# Side-chain swaps in a nanobody directed at a WYL domain-containing protein

The surface that the binder covers on its target, a WYL domain-containing protein from the Parcubacteria group, is a patch of strands and adjoining loops in which aromatic and aliphatic side chains lie among serines and charged residues. The binder is a nanobody (VHH) of 124 residues. All structures and effects described here come from computation, and none has been measured by experiment.

Target sequence: MSKCKYKNMNYTTLETIKKAGRSRIILRIIYTEKDGVNEGWRHIEPYSLSGDGNNYALFAWDIEKGGIRRFTLSRIDDVELTAKTFIPRYPVEIL

Starting design: QVQLQESGGGLVQPGGSLRLSCAASGRTSSLKWMGWFRQAPGKGREFVASILKLIPYTDYTDSVKGRFTISRDNAKNTMYLQMNNLKPEDTATYYCARARFYLEGGDPSKVEHWGQGTQVTVSS

Backbone model:
């Protein structure tokens, strides 16, 4: 009866983001915008995971576009660690 | 005991400008989301703008984009709303708001701390 509604993304994606935040590793991601647009792989510096329960998002610097962007976790189609690290522009709050 | 106090409201002609301030006191270090809402008579509180404490991420409701600018001064524990090119439909009581977590869409039911409100009236 009491089914938990926590299925937003698989465990591997969240753990990959957490590892990158802890170790200051540049990620590459595939992300589908709300309107369905997908621009392929892009590189990000992860800074914060935050949300109001059901709307968790990753706030990260988008290296190709230059700026902090919000990535809704359920729309991250794929994520991978790269071999590169970053020097934080802002406090990294992913622990 | 978190307290939020708005100031800077008033009566202004259409096309004019006002700058609202929201000074916070108490234990605010975990309140990473900061925002402004407004409420016209007979309506619910609607989201206006938000800003994150530690990273430069802002959001605005469509009707104020290009006219309103949210900013903050973390050393003063204060956030600001610069309102330019004011229109009669901007008339409302403006409330500052804080929460621990990012509020996508600015859901007022998820706000954890509210200010008392400051009146903005745009009238010829």
């Amino acid at each position: 009866m009491s089914k938990c509604k926590y299925k937003n993304m698989n465990y591997t994606t969240l753990e990959t983001i957490k590892k990158a935040g802890r170790s200051r590793i540049i990620l590459r991601i595939i992300y589908t915008e709300k309107d369905g647009v997908n621009e392929g792989w892009r590189h990000i510096e992860p800074y914060s995971l935050s949300g109001d329960g059901n709307n968790y998002a990753l706030f990260a610097w988008d290296i190709e576009k230059g700026g902090i962007r919000r990535f809704t976790l359920s729309r991250i189609d794929d994520v991978e660690l790269t071999a590169k690290t970053f020097i934080p522009r802002y406090p990294v709050e992913i622990l | 005991q978190v307290q939020l106090q708005e100031s800077g409201g008033g009566l202004v002609q259409p096309g004019g400008s006002l700058r609202l301030s929201c000074a916070a006191s108490g234990r605010t270090s975990s309140l990473k989301w900061m925002g402004w809402f407004r409420q016209a008579p007979g309506k619910g509180r609607e989201f206006v703008a938000s800003i994150l404490k530690l990273i430069p991420y802002t959001d605005y409701t469509d009707s104020v984009k290009g006219r309103f600018t949210i900013s903050r001064d973390n050393a003063k524990n204060t956030m600001y709303l610069q309102m330019n090119n004011l229109k009669p439909e901007d008339t409302a009581t403006y409330y500052c708001a804080r929460a621990r977590f990012y509020l996508e869409g600015g859901d007022p039911s998820k706000v954890e701390h509210w200010g008392q409100g400051t009146q903005v009236t745009v009238s010829s």

Residues are numbered sequentially along each chain, not by an antibody scheme. In the starting design, the binder's CDR2 loop lays L52, I55, P56 and Y57 over a hydrophobic patch formed by target F59, I68 and Y90. CDR3 reaches target S50, D52, F59 and R70, while K32 of CDR1 pairs with target E93. Every swap is made in the binder, on the best design so far, and is carried forward only where stated.

## CDR2 and CDR3 around target F59 and R70

In the mutant with L to Y at position 52 and K to M at position 110, the predicted interaction with the target is greatly weakened. Beforehand, binder L52 rests against target F59 and binder K110 forms a salt bridge with target D52. Tyrosine adds bulk and a hydroxyl, and methionine has no charge to offer the aspartate. The mutant cannot be placed reliably on the target, so neither cause can be confirmed.

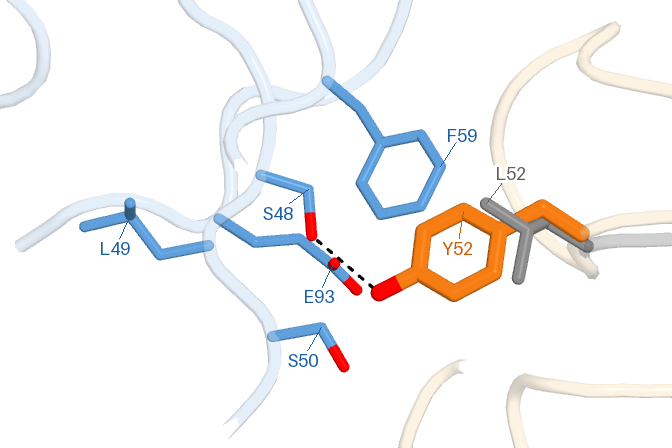
L to Y at position 52 near target S48, S50 and F59, with the old side chain in gray, the new one in orange and target residues in blue. Each close-up shows one of several predicted models, with close polar atoms joined by dashes; only those that persist from model to model count as bonds in the text.

Should Y to T at position 57 and Y to R at position 102 be adopted, the target is expected to be held far more weakly. Both tyrosines lie against target F59 and hydrogen-bond to target R70. No trustworthy arrangement of the mutant complex emerges, but threonine is probably too short to replace a ring, and arginine would bring a like charge close to target R70.

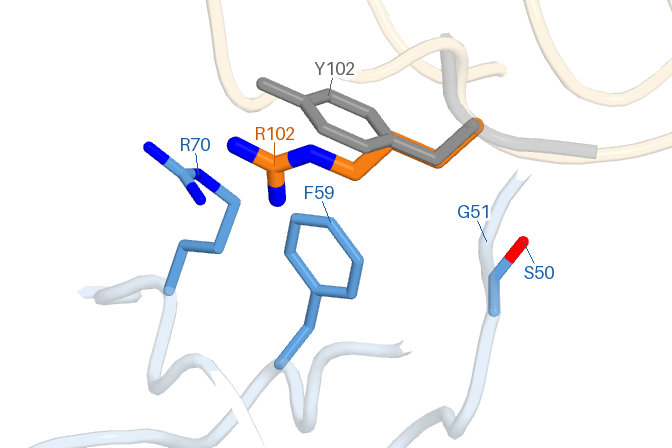
Y to R at position 102, with the mutant laid onto the earlier design's pose, beside target S50, G51, F59 and R70.

Under I to P at position 55 and Y to I at position 102, computed affinity goes down. The proline adds contacts with target Y47, S48 and I68, but the isoleucine makes no lasting contact, giving up the hydrogen bonds to target S50 and R70. Binder Y57 also loses its hydrogen bond to that arginine. These losses seem to outweigh the gains, which include a salt bridge from binder D59 to target R70.

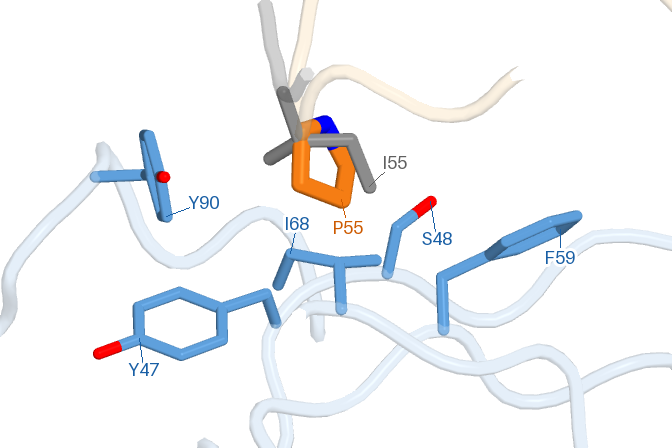
I to P at position 55, with target Y47, S48, F59, I68 and Y90.

What is modeled next is F to E at position 101 with Y to W at position 102, and it appears to enhance binding. Where phenylalanine only grazes the target, glutamate hydrogen-bonds to target S50 and sits against G51. Tryptophan keeps the backbone hydrogen bond to target S50 and spreads over G51, F59 and R70, though without the tyrosine's hydrogen bond to R70. Binder K32 trades its salt bridge with target E93 for a hydrogen bond to the backbone of target L49. A polar partner for the serine and a broader ring may both help, and the two swaps are carried forward.

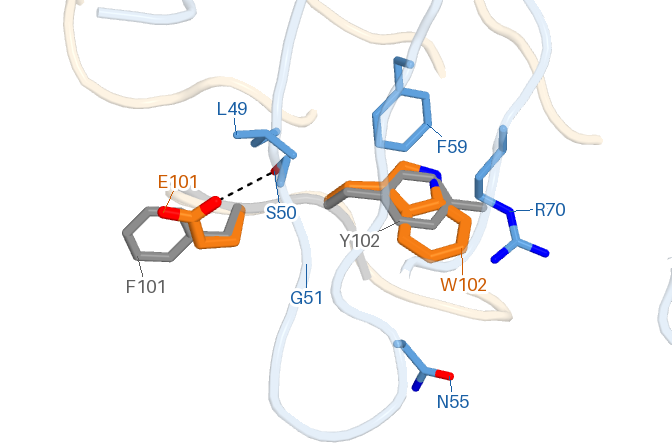
Y to W at position 102 and F to E at position 101, with target S50, G51, F59 and R70.

## The patch at target I68 and Y90 and the edge at S50

The binder with L to F at position 54 and P to W at position 56 is predicted to bind less avidly than the best design so far. Position 54 keeps target E93 but loses P91, and position 56 keeps target Y90 but loses I68. The larger side chains thus reach less of the target, which suggests a poorer match in shape.

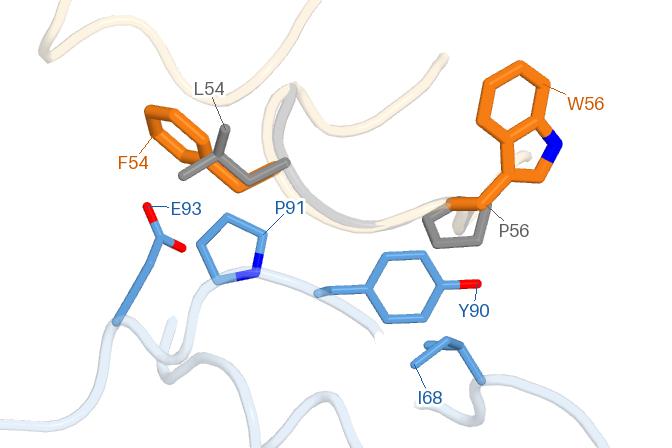
L to F at position 54 and P to W at position 56, with target I68, Y90, P91 and E93.

In the mutant with P to K at position 56 and E to D at position 101, the modeled interaction is weakened. Lysine fails to keep the proline's contact with target I68. Aspartate, a methylene shorter than glutamate, still hydrogen-bonds to target S50 but no longer lies against G51. Either loss could be responsible.

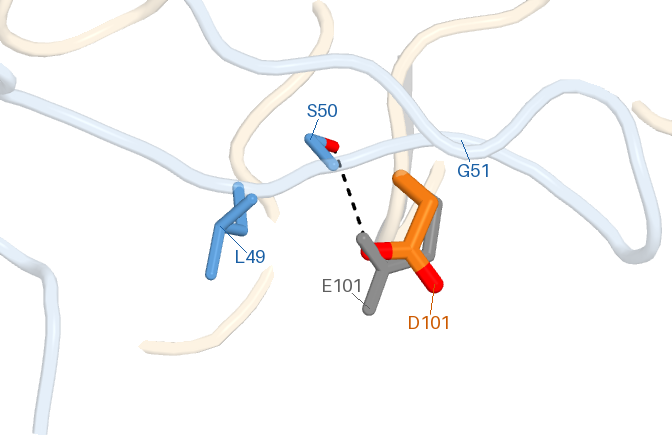
E to D at position 101, with target L49, S50 and G51.

Should W to I at position 102 be adopted alone, the target is predicted to be held more weakly. The backbone hydrogen bond to target S50 survives, as does contact with S50 and F59, but isoleucine does not reach target G51 or R70. Binder Y57 also loses its hydrogen bond to target R70. The position appears to call for a broad ring, and hydrophobic character alone seems insufficient.

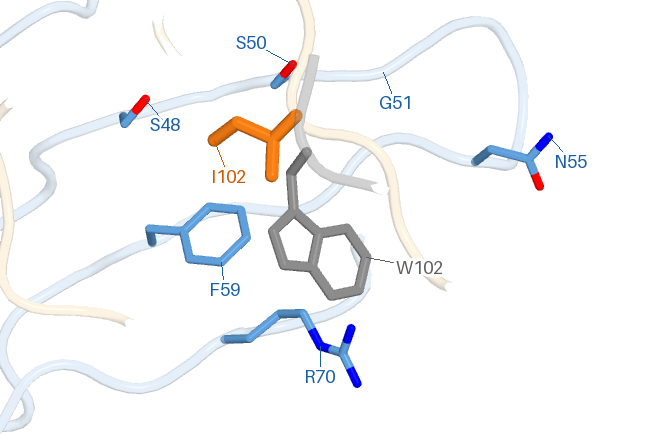
W to I at position 102, with target S50, G51, F59 and R70.

Under L to V at position 52, predicted affinity goes down. Both side chains touch target F59, so the contacts do not explain the drop, although the shorter valine may fill the space less well.

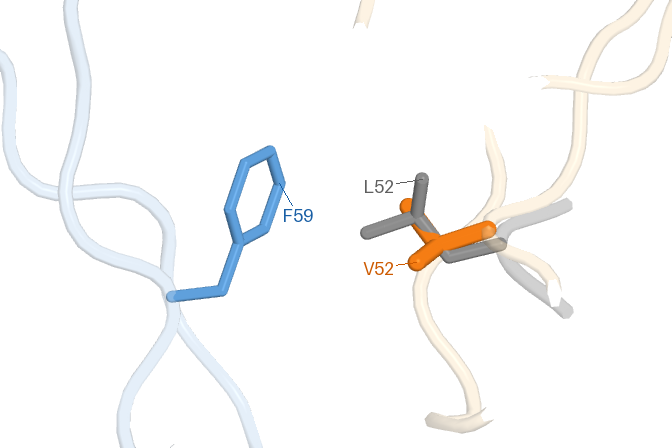
L to V at position 52, beside target F59.

The model with Y to M at position 57 and E to L at position 101 shows severely impaired binding. Methionine stays against target F59 and I68 but abandons R70, while leucine cannot hydrogen-bond through its side chain and only brushes target S50. The hydrogen bond from binder K32 to target L49 disappears too. Removing polar groups from both loops probably leaves the target's arginine and serine poorly partnered.

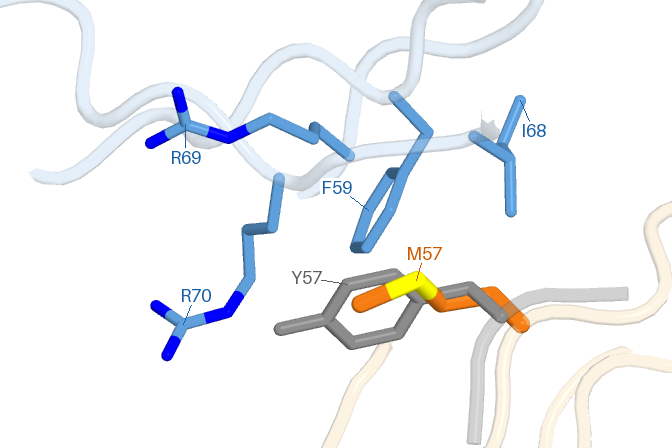
Y to M at position 57, with target F59, I68, R69 and R70.

The binder with L to I at position 54 and P to M at position 56 is expected to bind less avidly than the best design so far. Isoleucine preserves the contacts with target P91 and E93, whereas methionine keeps target Y90 and loses I68. That points toward position 56, where proline may also stiffen the loop, but the swaps are not separated here.

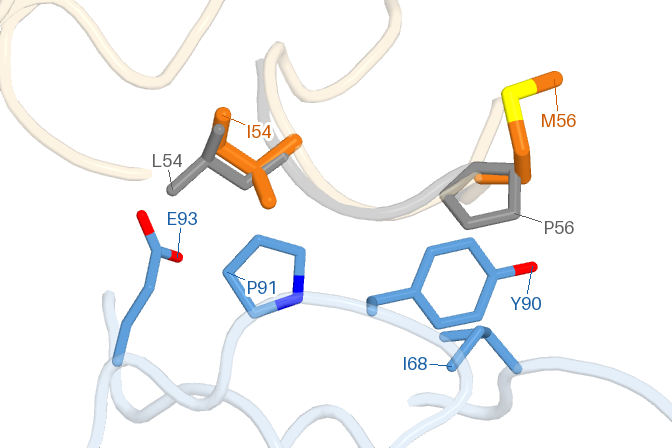
L to I at position 54 and P to M at position 56, with target I68, Y90, P91 and E93.

In the mutant with I to L at position 55, the computed interaction is strengthened. Leucine retains target Y47, F59 and Y90 and also reaches I68, while binder E101 gains a hydrogen bond to the backbone of target G51. Moving the branch one carbon farther from the backbone plausibly lets the same volume settle better into the hydrophobic patch. This swap is carried forward.

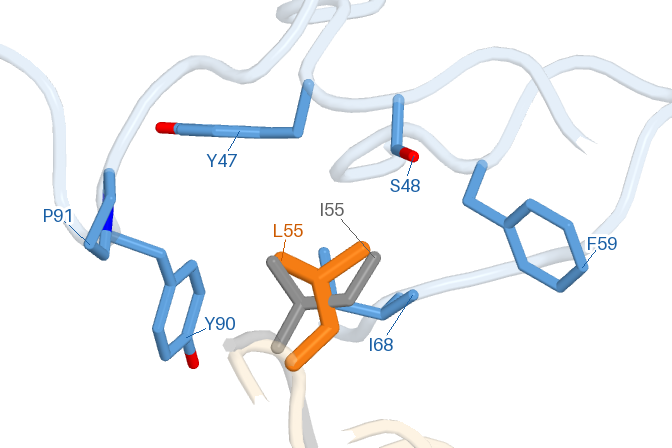
I to L at position 55, with target Y47, F59, I68 and Y90.

Should P to S at position 56 be adopted, a weaker hold on the target is predicted. Serine stays against target Y90 and adds a hydrogen bond to it, but loses I68. The new bond apparently does not repay the loss of the proline's nonpolar contact or rigidity, in line with the tryptophan, lysine and methionine mutants, which also lose target I68.

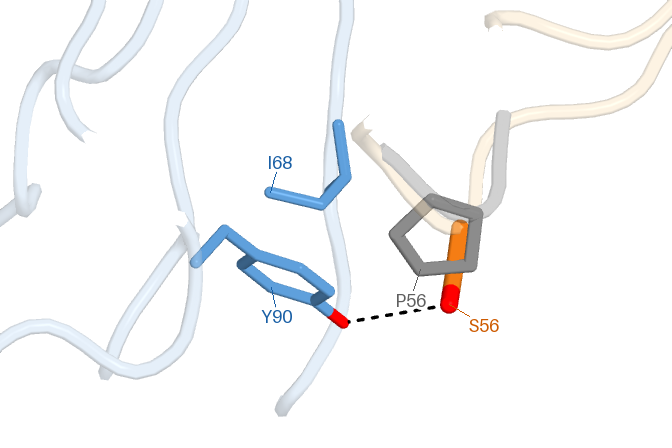
P to S at position 56, with target I68 and Y90.

Under L to F at position 55 and K to R at position 110, modeled affinity falls sharply. Phenylalanine exchanges target Y47 for S48, and its binder neighbors L54 and P56 lose target P91 and I68, respectively, as though the ring displaced the loop. Arginine touches target D52 without forming the lysine's salt bridge, so conserving a charge need not conserve its pairing. Both changes may contribute.

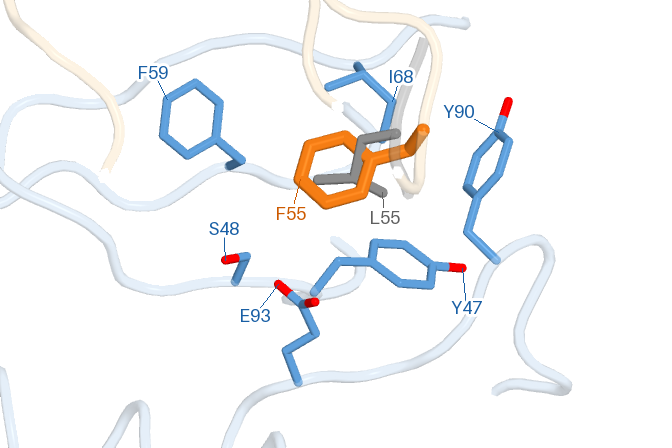
L to F at position 55, with target Y47, S48, F59, I68 and Y90.

## The central strands and the rim of the interface

What is modeled in this case is Y to V at position 57 with E to H at position 101, and it appears to impair binding greatly. Valine keeps target F59 and I68 but loses R69 and R70, including the hydrogen bond. Histidine bonds to the backbone of target G51 but not to S50. As with the earlier swaps at these two positions, the loss of polar links to target R70 and S50 is a likely cause.

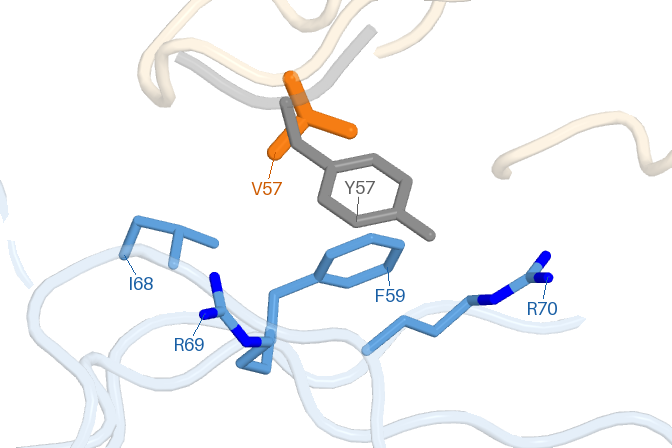
Y to V at position 57, with target F59, I68, R69 and R70.

The binder with L to F at position 52 is predicted to bind about as avidly as the best design so far. The ring keeps target F59 and adds S48, while target R70 gains contact with binder E104 and loses it with binder W102. These shifts may cancel, and the best design so far is unchanged.

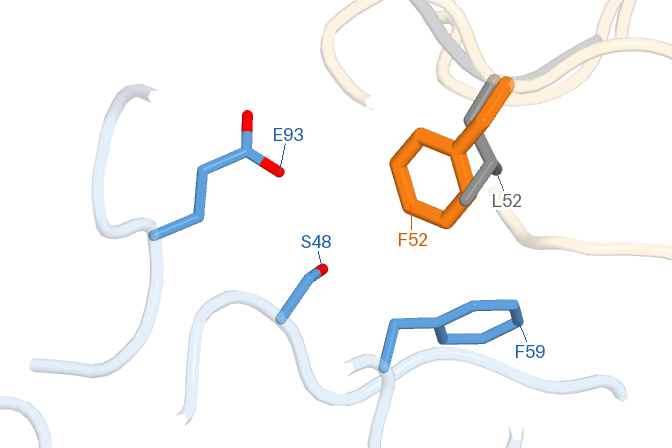
L to F at position 52, with target S48, F59 and E93.

In the mutant with L to F at position 55 and W to I at position 102, the predicted interaction is much weakened. Phenylalanine again gives up target Y47 for S48, and binder P56 again loses target I68. Isoleucine loses target R70 and the backbone hydrogen bond to S50. The drop is larger than for isoleucine alone in an earlier design, suggesting that the ring at position 55 adds a cost of its own.

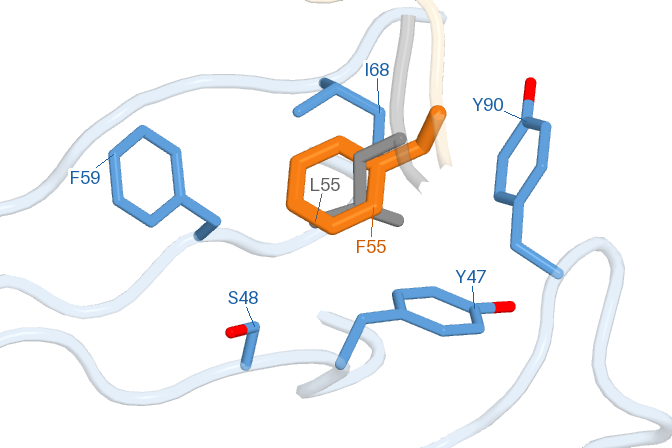
L to F at position 55, among target Y47, S48, F59, I68 and Y90.

Should D to E at position 59 be adopted, the target is expected to be held about equally tightly. The aspartate has no stable partner on the target, whereas the longer glutamate forms a salt bridge with target R70. That arginine already pairs with binder E104, which may be why another carboxylate adds little. The swap is not kept.

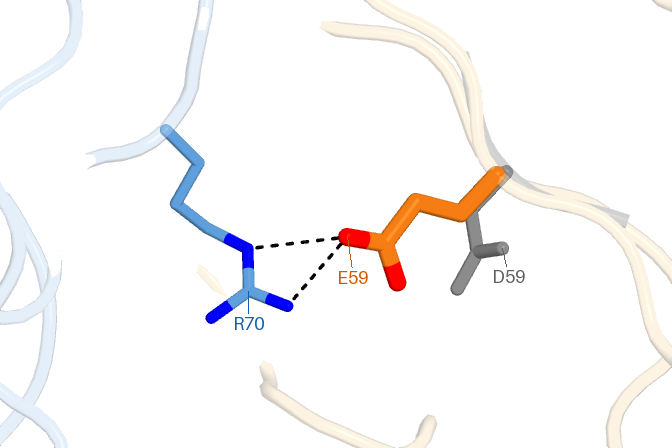
D to E at position 59, beside target R70.

Under A to N at position 99, computed affinity holds roughly steady. Neither residue makes a persistent contact with the target, consistent with a CDR3 position lying outside the interface. Alanine is retained.

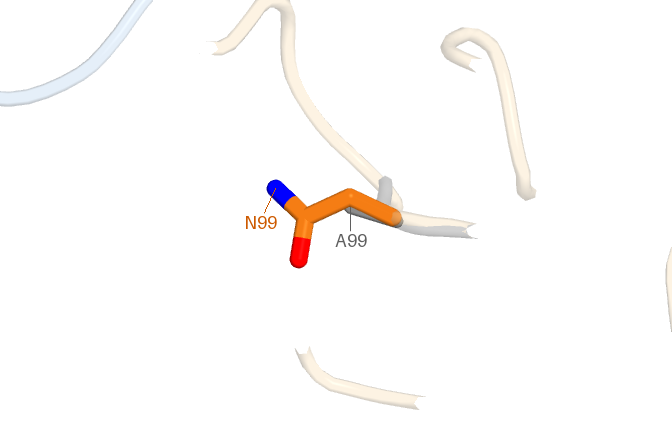
A to N at position 99, with no target residue close enough to be drawn.

The model combining L to F at position 52 with K to R at position 53 shows enhanced binding. Phenylalanine again touches target S48 and F59, and arginine just grazes target E93, where lysine has no lasting contact. Target R70 gains contact with binder E104 but loses binder W102 and the hydrogen bond from binder Y57. Because the phenylalanine alone makes little difference, the gain seems to require the arginine, by itself or in combination. Attraction to target E93 is possible, but the contacts do not clearly explain the result. Both swaps are kept.

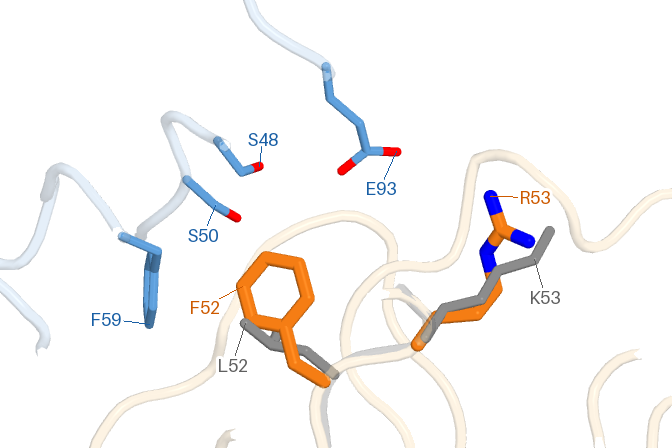
L to F at position 52 and K to R at position 53, with target S48, S50, F59 and E93.

## The interface as a whole

The best design overall carries L to F at position 52, K to R at position 53, I to L at position 55, F to E at position 101 and Y to W at position 102. It is predicted to bind far better than the starting design, and its interface is modeled with confidence.

Final design: QVQLQESGGGLVQPGGSLRLSCAASGRTSSLKWMGWFRQAPGKGREFVASIFRLLPYTDYTDSVKGRFTISRDNAKNTMYLQMNNLKPEDTATYYCARAREWLEGGDPSKVEHWGQGTQVTVSS

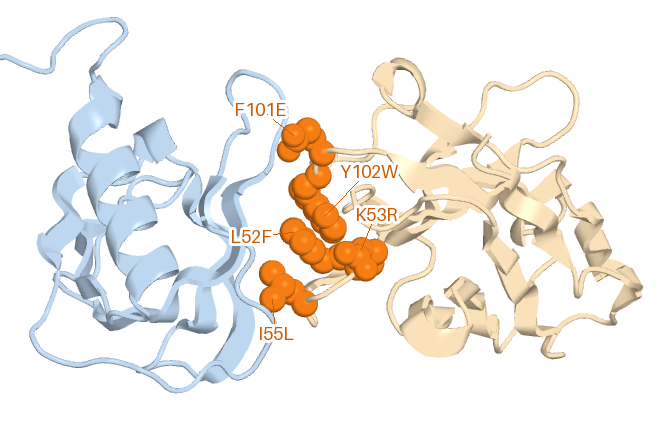
The whole final complex, with the target in pale blue, the binder in pale orange and the side chains that differ from the start as orange spheres.

The predictions favor a binder that fits closely over target F59, I68 and Y90, with leucine at position 55, proline at 56 and tyrosine at 57, the last extending to target R69 and R70. Leucine at 54 covers target P91 and E93, and position 52 accepts leucine or phenylalanine, faring best as phenylalanine alongside arginine at 53. At target S50 and G51, they favor glutamate at 101 for hydrogen bonding, next to a broad aromatic at 102. Binder E104 and K110 supply opposite charges to target R70 and D52, and binder K32 bonds to the backbone of target L49.

The predictions disfavor valine at 52, isoleucine at 102 and the loss of proline at 56. On the evidence of paired swaps only, they also disfavor phenylalanine at 55, nonaromatic residues at 57 and replacements at 110 that give up the salt bridge. An added hydrogen bond or salt bridge does not by itself ensure better predicted binding, particularly when it costs nonpolar contact.